The surface at issue on the target, a gamma-butyrobetaine hydroxylase-like N-terminal domain-containing protein from Pseudomonadota, consists mostly of strands and loops and mixes nonpolar, polar and charged side chains. The binder meant to cover it is a 68-residue minibinder. All structures here are predicted, and every verdict on binding is computed from them rather than measured.

Target sequence: MSESEPSRVNPSRVSPTEISLHQKSRLLEIAYSDGFHFKYPCEYLRVFSTAAEVKVMKKPVHSKQQVNISLLDPQGTYALKISFDDGHDTGIYSWSTLHELGKNYEANWQGYLKRLEQHGLSRGDARITDKEGKVVIKLLYFIELAGISGKDEEEVTVPESVTNVETLLIWMRKRGERWQEAFEDNRLQVTVNKQFSEPYTLIEHGDEIAFVPRPK

Starting binder: MRIRQYDYASLRDMTIEQMDEAEFEALRAENPDADIIDSPRNEYGGRRYWAYLVAFEDGRLALIFVDE

Folding the sequences together gives this model.
């Protein structure tokens, strides 16, 4: 058993220093007093809810891919009550629980996906599409990027391989040499529906994506 | 902490601005009701800065880069 003992002498008293809810990205972001900083998909928090009714379930919580947080309610100085737009509002997450969830995100998430598969369950609708099953998005080009595309905006139908910001950028770089250089991750600030994005931020039908060159 | 859904202009009308910390603090002080969302990172390609999405009360949207 590998054990880290950073606070054995002191009870583990992690506390948040900053909490940001990004409802359009379905993401909760928390910075902690120990210097850790985690991003929590709303789905992740929902399916790993601390509520008693979740803990006694025989099957994993499923079909929550589109769930969002509707309210954050601090409970004294110890915990955060998180209400979801599917009506689930009984989960109270201590700061230490949230910190642990953050540190273990990758392992927990992969384990969750395997449990879904084993039970023949899914995260829900895999993707929001138009009536023909296509994903159509609007791309907005700022500053010199408009010169590269030849337009201020365009509407595109993306292939199924484009599922998030990272795969969108990969796809756009295939357009040509100027695109390869301009659309490198470290050269752009990318927003999705008026929110900052991460490489894993999902791309869904109707999304509006802005590409802005970062300052030199 | 506050959770609020703002009704802003399309990203098409978003302005792109760059300023120093003093200028940004003055902008923030003049716009106490603006919804400000900051980037989680302050360093890209070896340069230090913050990025903020600012939704002003009048519906304007700006992406503001603030130099450290």
């Amino acid at each position: 058993m590998s054990e880290s003992e950073p606070s054995r002498v002191n009870p583990s008293r992690v506390s948040p220093t900053e909490i940001s809810l990004h409802q359009k990205s379905r993401l909760l972001e928390i910075a902690y007093s120990d210097g850790f900083h985690f991003k929590y998909p709303c789905e992740y928090l929902r399916v790993f809810s601390t509520a008693a009714e979740v803990k006694v379930m025989k099957k994993p919580v499923h079909s929550k891919q589109q769930v969002n947080i509707s309210l954050l309610d601090p409970q004294g100085t110890y915990a955060l009550k998180i209400s979801f737009d599917d009506g689930h509002d009984t989960g109270i997450y201590s700061w230490s629980t949230l910190h642990e969830l953050g540190k273990n995100y990758e392992a927990n998430w992969q384990g969750y996906l395997k449990r879904l598969e084993q039970h023949g369950l899914s995260r829900g609708d895999a993707r929001i599409t138009d009536k023909e099953g296509k994903v159509v998005i609007k791309l907005l080009y700022f500053i010199e990027l408009a010169g590269i595309s030849g337009k201020d905006e365009e509407e595109v139908t993306v292939p199924e391989s484009v599922t998030n910001v990272e795969t969108l950028l990969i796809w756009m770089r295939k357009r040509g040499e100027r695109w390869q250089e301009a659309f490198e991750d470290n050269r752009l600030q990318v927003t999705v529906n008026k929110q900052f994005s991460e490489p894993y931020t999902l791309i869904e039908h109707g999304d509006e994506i802005a590409f802005v060159p970062r300052p030199k | 902490m506050r959770i609020r859904q703002y009704d802003y202009a399309s990203l098409r009308d978003m302005t792109i601005e760059q300023m120093d910390e003093a200028e940004f603090e003055a902008l923030r002080a003049e716009n106490p009701d603006a919804d400000i969302i900051d980037s989680p990172r302050n360093e890209y390609g070896g340069r230090r800065y913050w990025a903020y999405l600012v939704a002003f009360e009048d519906g304007r949207l700006a992406l503001i880069f603030v130099d450290e």

The starting design, which has no reliable predicted placement on the target, is the current lead. The first step puts leucine in place of Ile3, in the binder's first strand, and phenylalanine in place of Met14, in a loop. Neither old residue has assignable contacts. The pair comes out behind in the prediction and is dropped. The variant also lacks a dependable pose, so no contact explains the loss.

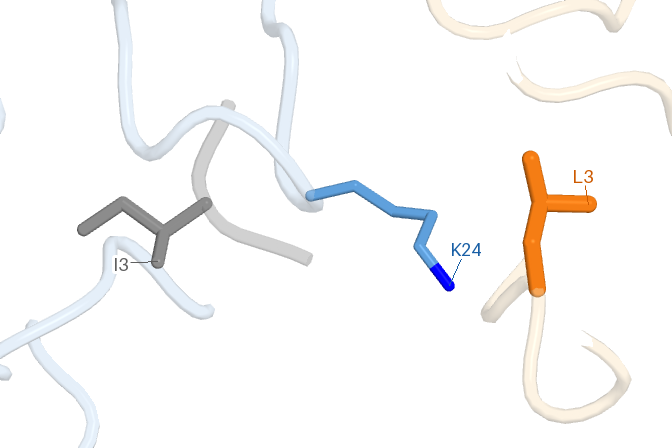
Leucine in place of Ile3 near target Lys24, with binders superimposed, the old side chain gray, the new one orange and the target blue. In every panel, a dashed line is a polar contact in that particular model; some don't hold up in repeat predictions, and the text doesn't count them.

The second step puts alanine in place of Gln18, in strand 2, and arginine in place of Leu53, in strand 4. Computed binding goes down. One change removes an amide and the other adds a positive charge, but their effects cannot be separated.

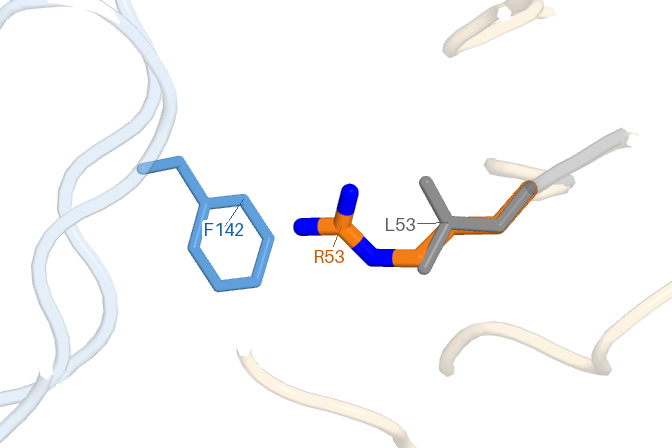
Arginine in place of Leu53 near target Phe142, with binders superimposed.

Next come asparagine in place of loop residue Arg12 and tyrosine in place of Leu53. This variant is a poorer predicted binder, and its uncertain placement leaves the cause open.

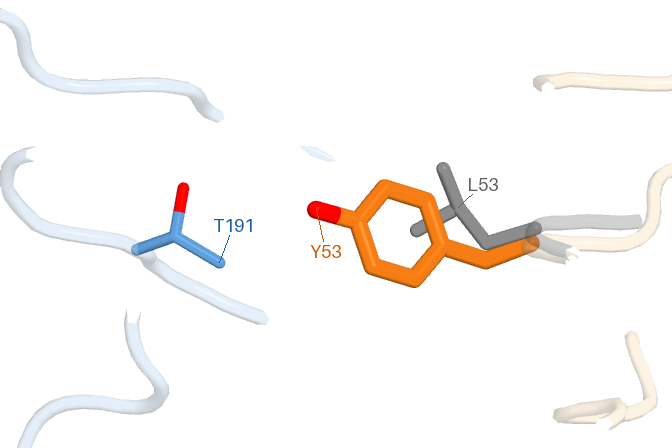
Tyrosine in place of Leu53 near target Thr191, with binders superimposed.

The fourth step combines alanine in place of Ile3 with phenylalanine in place of Leu63, in strand 5. Shrinking one nonpolar side chain while enlarging another is predicted to be harmful here, and no clear interface emerges.

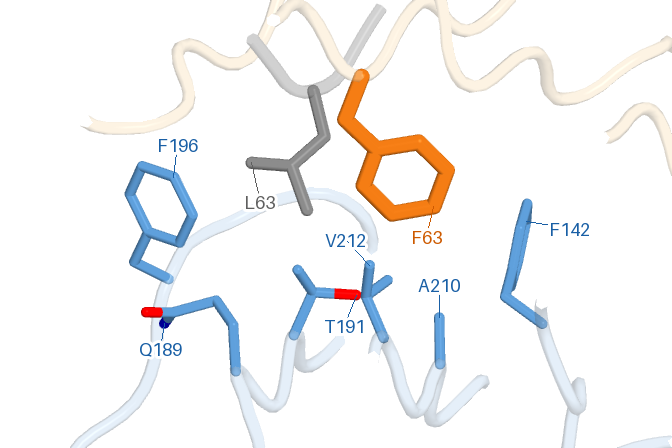
Phenylalanine in place of Leu63, with target Phe142, Phe196 and Val212.

The fifth step is a single change in strand 3, tryptophan in place of Pro40. It comes out behind in the prediction. The large indole ring may fit poorly, although no trustworthy contacts support that inference.

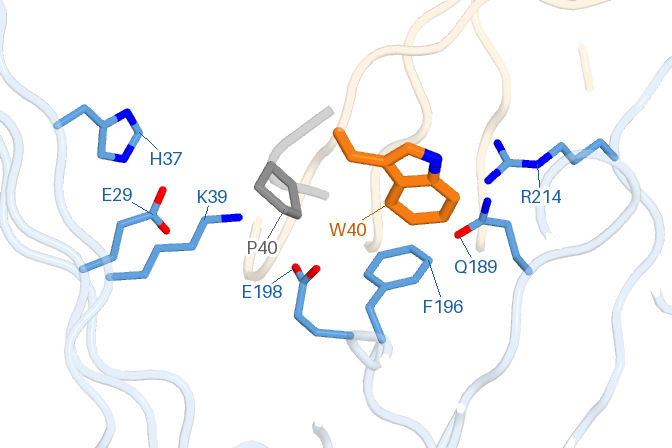
Tryptophan in place of Pro40, with target Lys39, Gln189 and Phe196.

Aspartate in place of Arg12 then reverses a loop charge. Computed binding falls. The charge could be responsible, but no target partner can be identified.

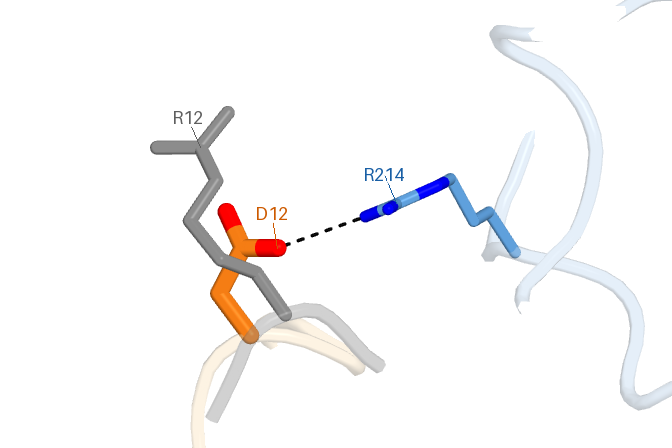
Aspartate in place of Arg12 near target Arg214, with binders superimposed.

The seventh step puts serine in place of Tyr44, in strand 3, and phenylalanine in place of Leu53. The result is a poorer predicted binder, again with no settled pose to explain it, and the starting design remains the current lead.

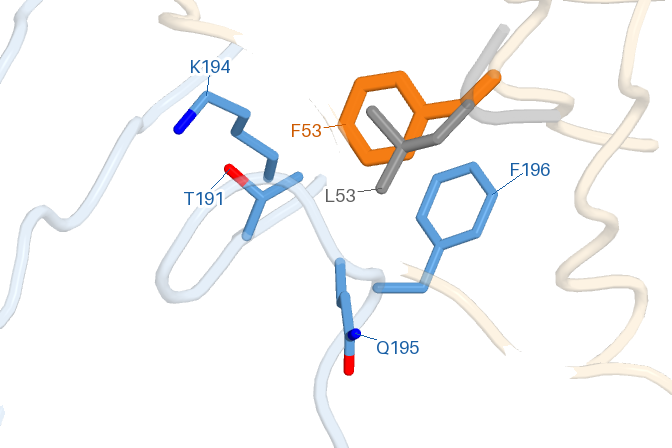
Phenylalanine in place of Leu53, with target Thr191, Lys194, Gln195 and Phe196.

The eighth step puts alanine in place of Leu11, in a loop, and isoleucine in place of Thr15, in strand 2. Neither old residue has a defined partner. The pair comes out ahead in the prediction and becomes the current lead. The binder now has a credible pose, in which Ala11 rests against target Lys194 and its backbone hydrogen-bonds to target Glu208. Ile15 makes no consistent target contact, so any contribution is probably indirect, perhaps through steadying its strand. Neither change can be credited alone.

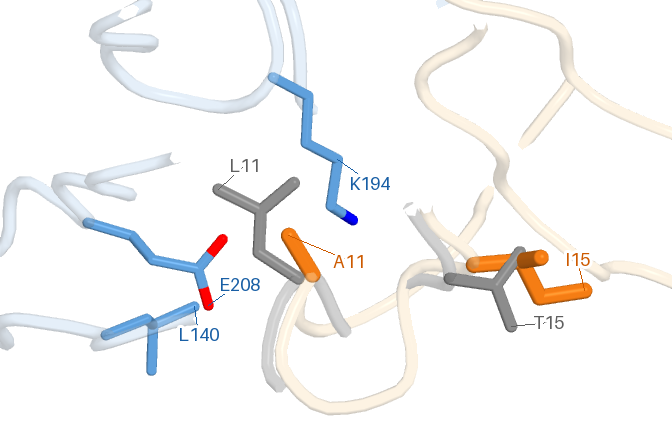
Alanine in place of Leu11 and isoleucine in place of Thr15, shown with target Leu140, Lys194 and Glu208 and the binders superimposed.

The ninth step puts valine in place of Ile16, in strand 2, and tyrosine in place of Phe65, in strand 5. Ile16 lies against target Phe142, Ile143 and Val212, and Phe65 against target Gln189, Val212, Arg214 and Pro215. Computed binding drops sharply, and both changes are discarded. The pose is no longer reliable. A shorter side chain may leave a gap in this largely nonpolar patch, or the added hydroxyl may be costly to bury.

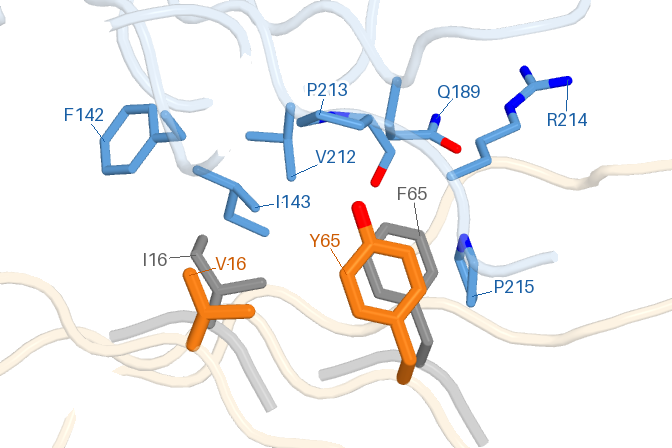
Valine in place of Ile16 and tyrosine in place of Phe65, shown with target Phe142, Ile143, Val212 and Pro215 and the binders superimposed.

Arginine in place of Tyr6 follows, together with alanine in place of Ser39. Loop residue Tyr6 pairs its backbone with that of target Leu21 and leans on target His22, whereas Ser39, in strand 3, only grazes target Phe196. The combination is predicted to be very harmful, and placement becomes uncertain. Losing the ring beside His22 is a plausible cause, though this step does not isolate it.

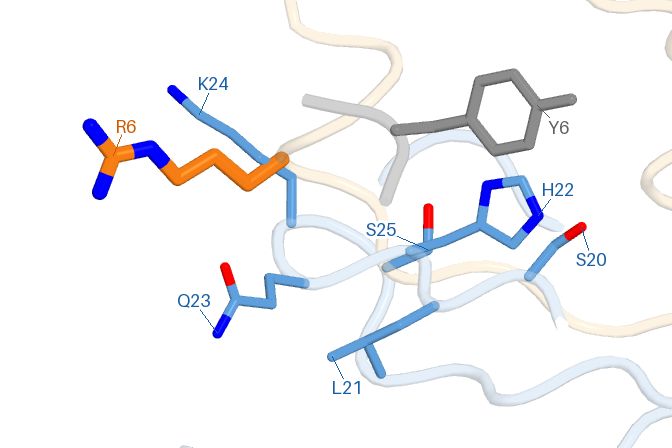
Arginine in place of Tyr6 near target Ser20, Leu21 and His22, with binders superimposed.

The eleventh step puts histidine in place of Tyr6 and tyrosine in place of Phe24. Tyr6 contacts target Leu21 and His22, while Phe24, in the binder's helix, has no lasting target contact. The variant comes out behind in the prediction. With no dependable pose, the contacts cannot say which change is responsible.

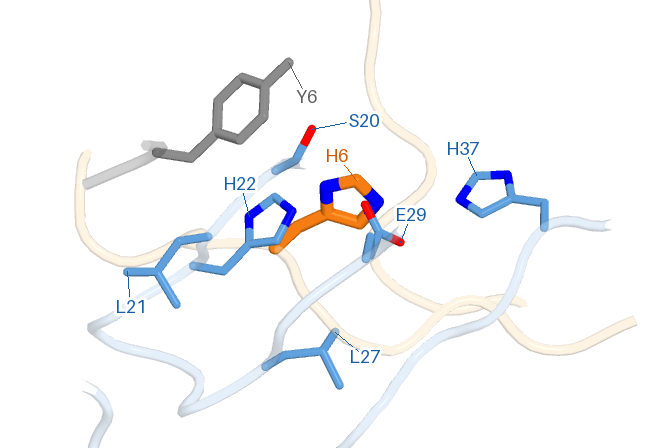
Histidine in place of Tyr6 near target Ser20, Leu21, His22 and Glu29, with binders superimposed.

The twelfth step puts leucine back in place of Ala11, which touches target Lys194 and bonds to Glu208, and valine in place of Pro40, which sits against target Phe196. This is a far better predicted binder and becomes the current lead. Leu11 keeps alanine's contacts and also packs against Glu208, while Val40 stays on Phe196. Elsewhere, binder Arg2 gains a backbone hydrogen bond with target Thr17, binder Asp38 meets target Gln195, and binder Tyr49 hydrogen-bonds to target Gln189. Binder Gln18, Leu53 and Leu61 lose contact with target Pro215, Gln195 and Lys194, respectively. Leucine may fill its site more fully, and valine generally suits a strand better than proline, but the share of each is unknown.

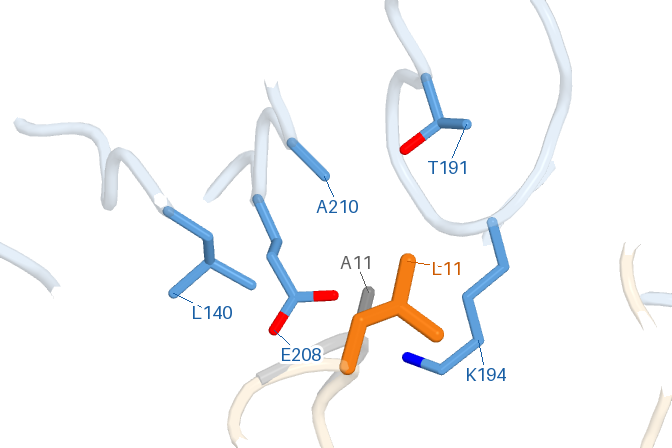
Leucine in place of Ala11, with target Leu140, Lys194 and Glu208.

Tryptophan in place of Tyr52 then enlarges a strand 4 residue that only brushes target Phe196. The change is predicted to be harmless but brings no clear gain, and it is not kept. Trp52 is just as peripheral, which probably explains the indifference. Binder Asp38 comes close to the like-charged target Glu29, and binder Arg2 loses its bond with target Thr17, at no evident net cost.

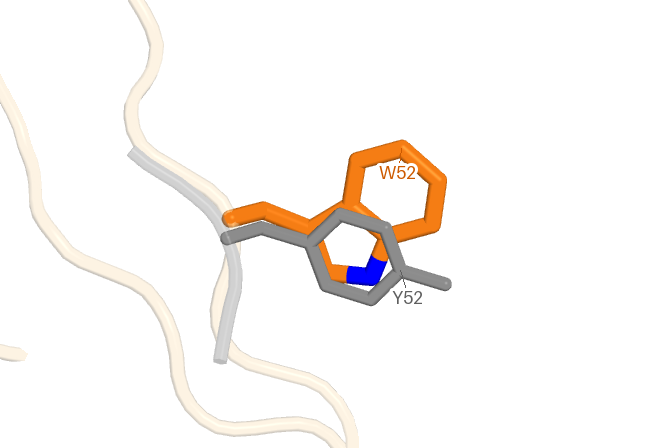
Tryptophan in place of Tyr52, with no target residue close enough to be drawn.

The fourteenth step puts alanine in place of Gln5, in strand 1, and histidine in place of Tyr6. Gln5 touches target Leu21 and Gln23 and hydrogen-bonds to the latter. Tyr6 now lies against target Ser20 and His22, its backbone still paired with Leu21. Computed binding goes down steeply, and the binder loses its defined placement. Removing glutamine's contacts may loosen the strand pairing, though this step alone cannot apportion the loss.

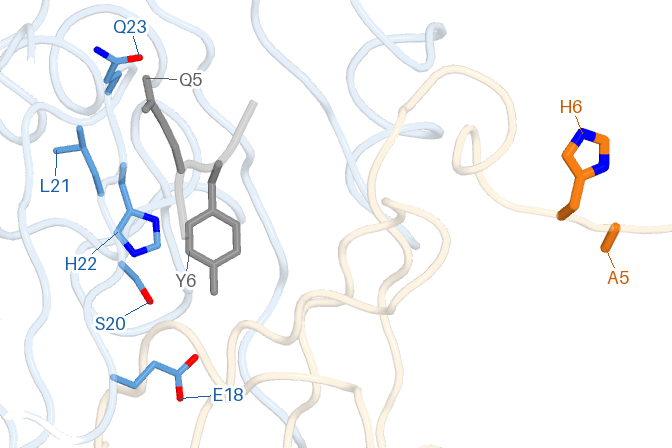
Alanine in place of Gln5 and histidine in place of Tyr6 near target Ser20, Leu21, His22 and Gln23, with binders superimposed.

The fifteenth step puts histidine alone in place of Tyr6, the residue contacting target Ser20, Leu21 and His22. The change is predicted to be helpful and is kept. His6 preserves those contacts and adds a hydrogen bond to Ser20, while binder Ile37 gains contact with target Lys194. The smaller ring probably retains packing while placing a polar nitrogen near the serine. This points to alanine at position 5 as the cause of the preceding loss. The decline in the eleventh step may reflect Tyr24 or the different lead on which it was built.

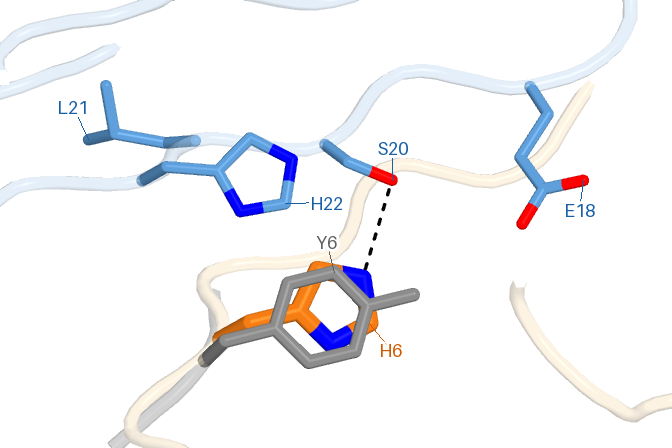
Histidine in place of Tyr6, with target Glu18, Ser20, Leu21 and His22.

This design is the best overall, a far better predicted binder than the start, with a confidently modelled interface. It carries histidine in place of Tyr6, isoleucine in place of Thr15 and valine in place of Pro40.

Final binder: MRIRQHDYASLRDMIIEQMDEAEFEALRAENPDADIIDSVRNEYGGRRYWAYLVAFEDGRLALIFVDE

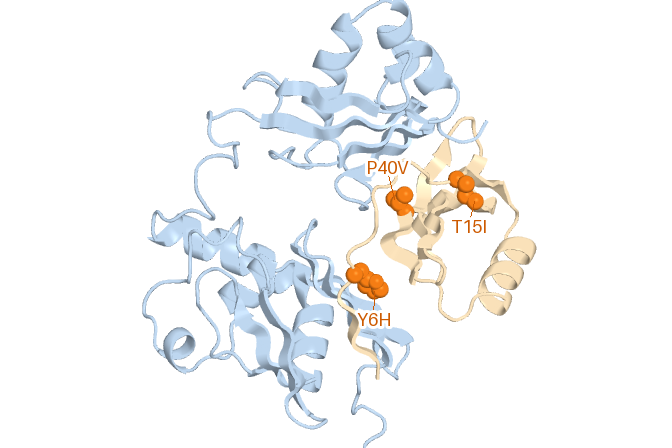
The whole final complex, with the target pale blue, the binder pale orange and side chains that differ from the start as orange spheres.

The predictions favor a binder whose N-terminal backbone pairs with the target strand at Ile19 and Leu21. Along that stretch they favor glutamine at binder position 5, reaching target Gln23, and histidine at position 6, bonding to target Ser20. Nonpolar side chains carry a second region: binder Ile16 on target Phe142, Ile143 and Val212, binder Phe65 on target Val212 and Pro215, binder Val40, Leu53 and Leu63 around target Phe196, and binder Leu11 on target Lys194. Modelled salt bridges join binder Arg4, Arg12 and Asp38 to target Glu18, Glu153 and Lys39, respectively.

The predictions argue against trimming Gln5 to alanine and, in the starting design, against tryptophan at position 40 or aspartate at position 12. With less certainty, because the changes come in pairs, they disfavor arginine at position 6, arginine or aromatic rings at position 53, and shortening Ile16 while adding a hydroxyl to Phe65.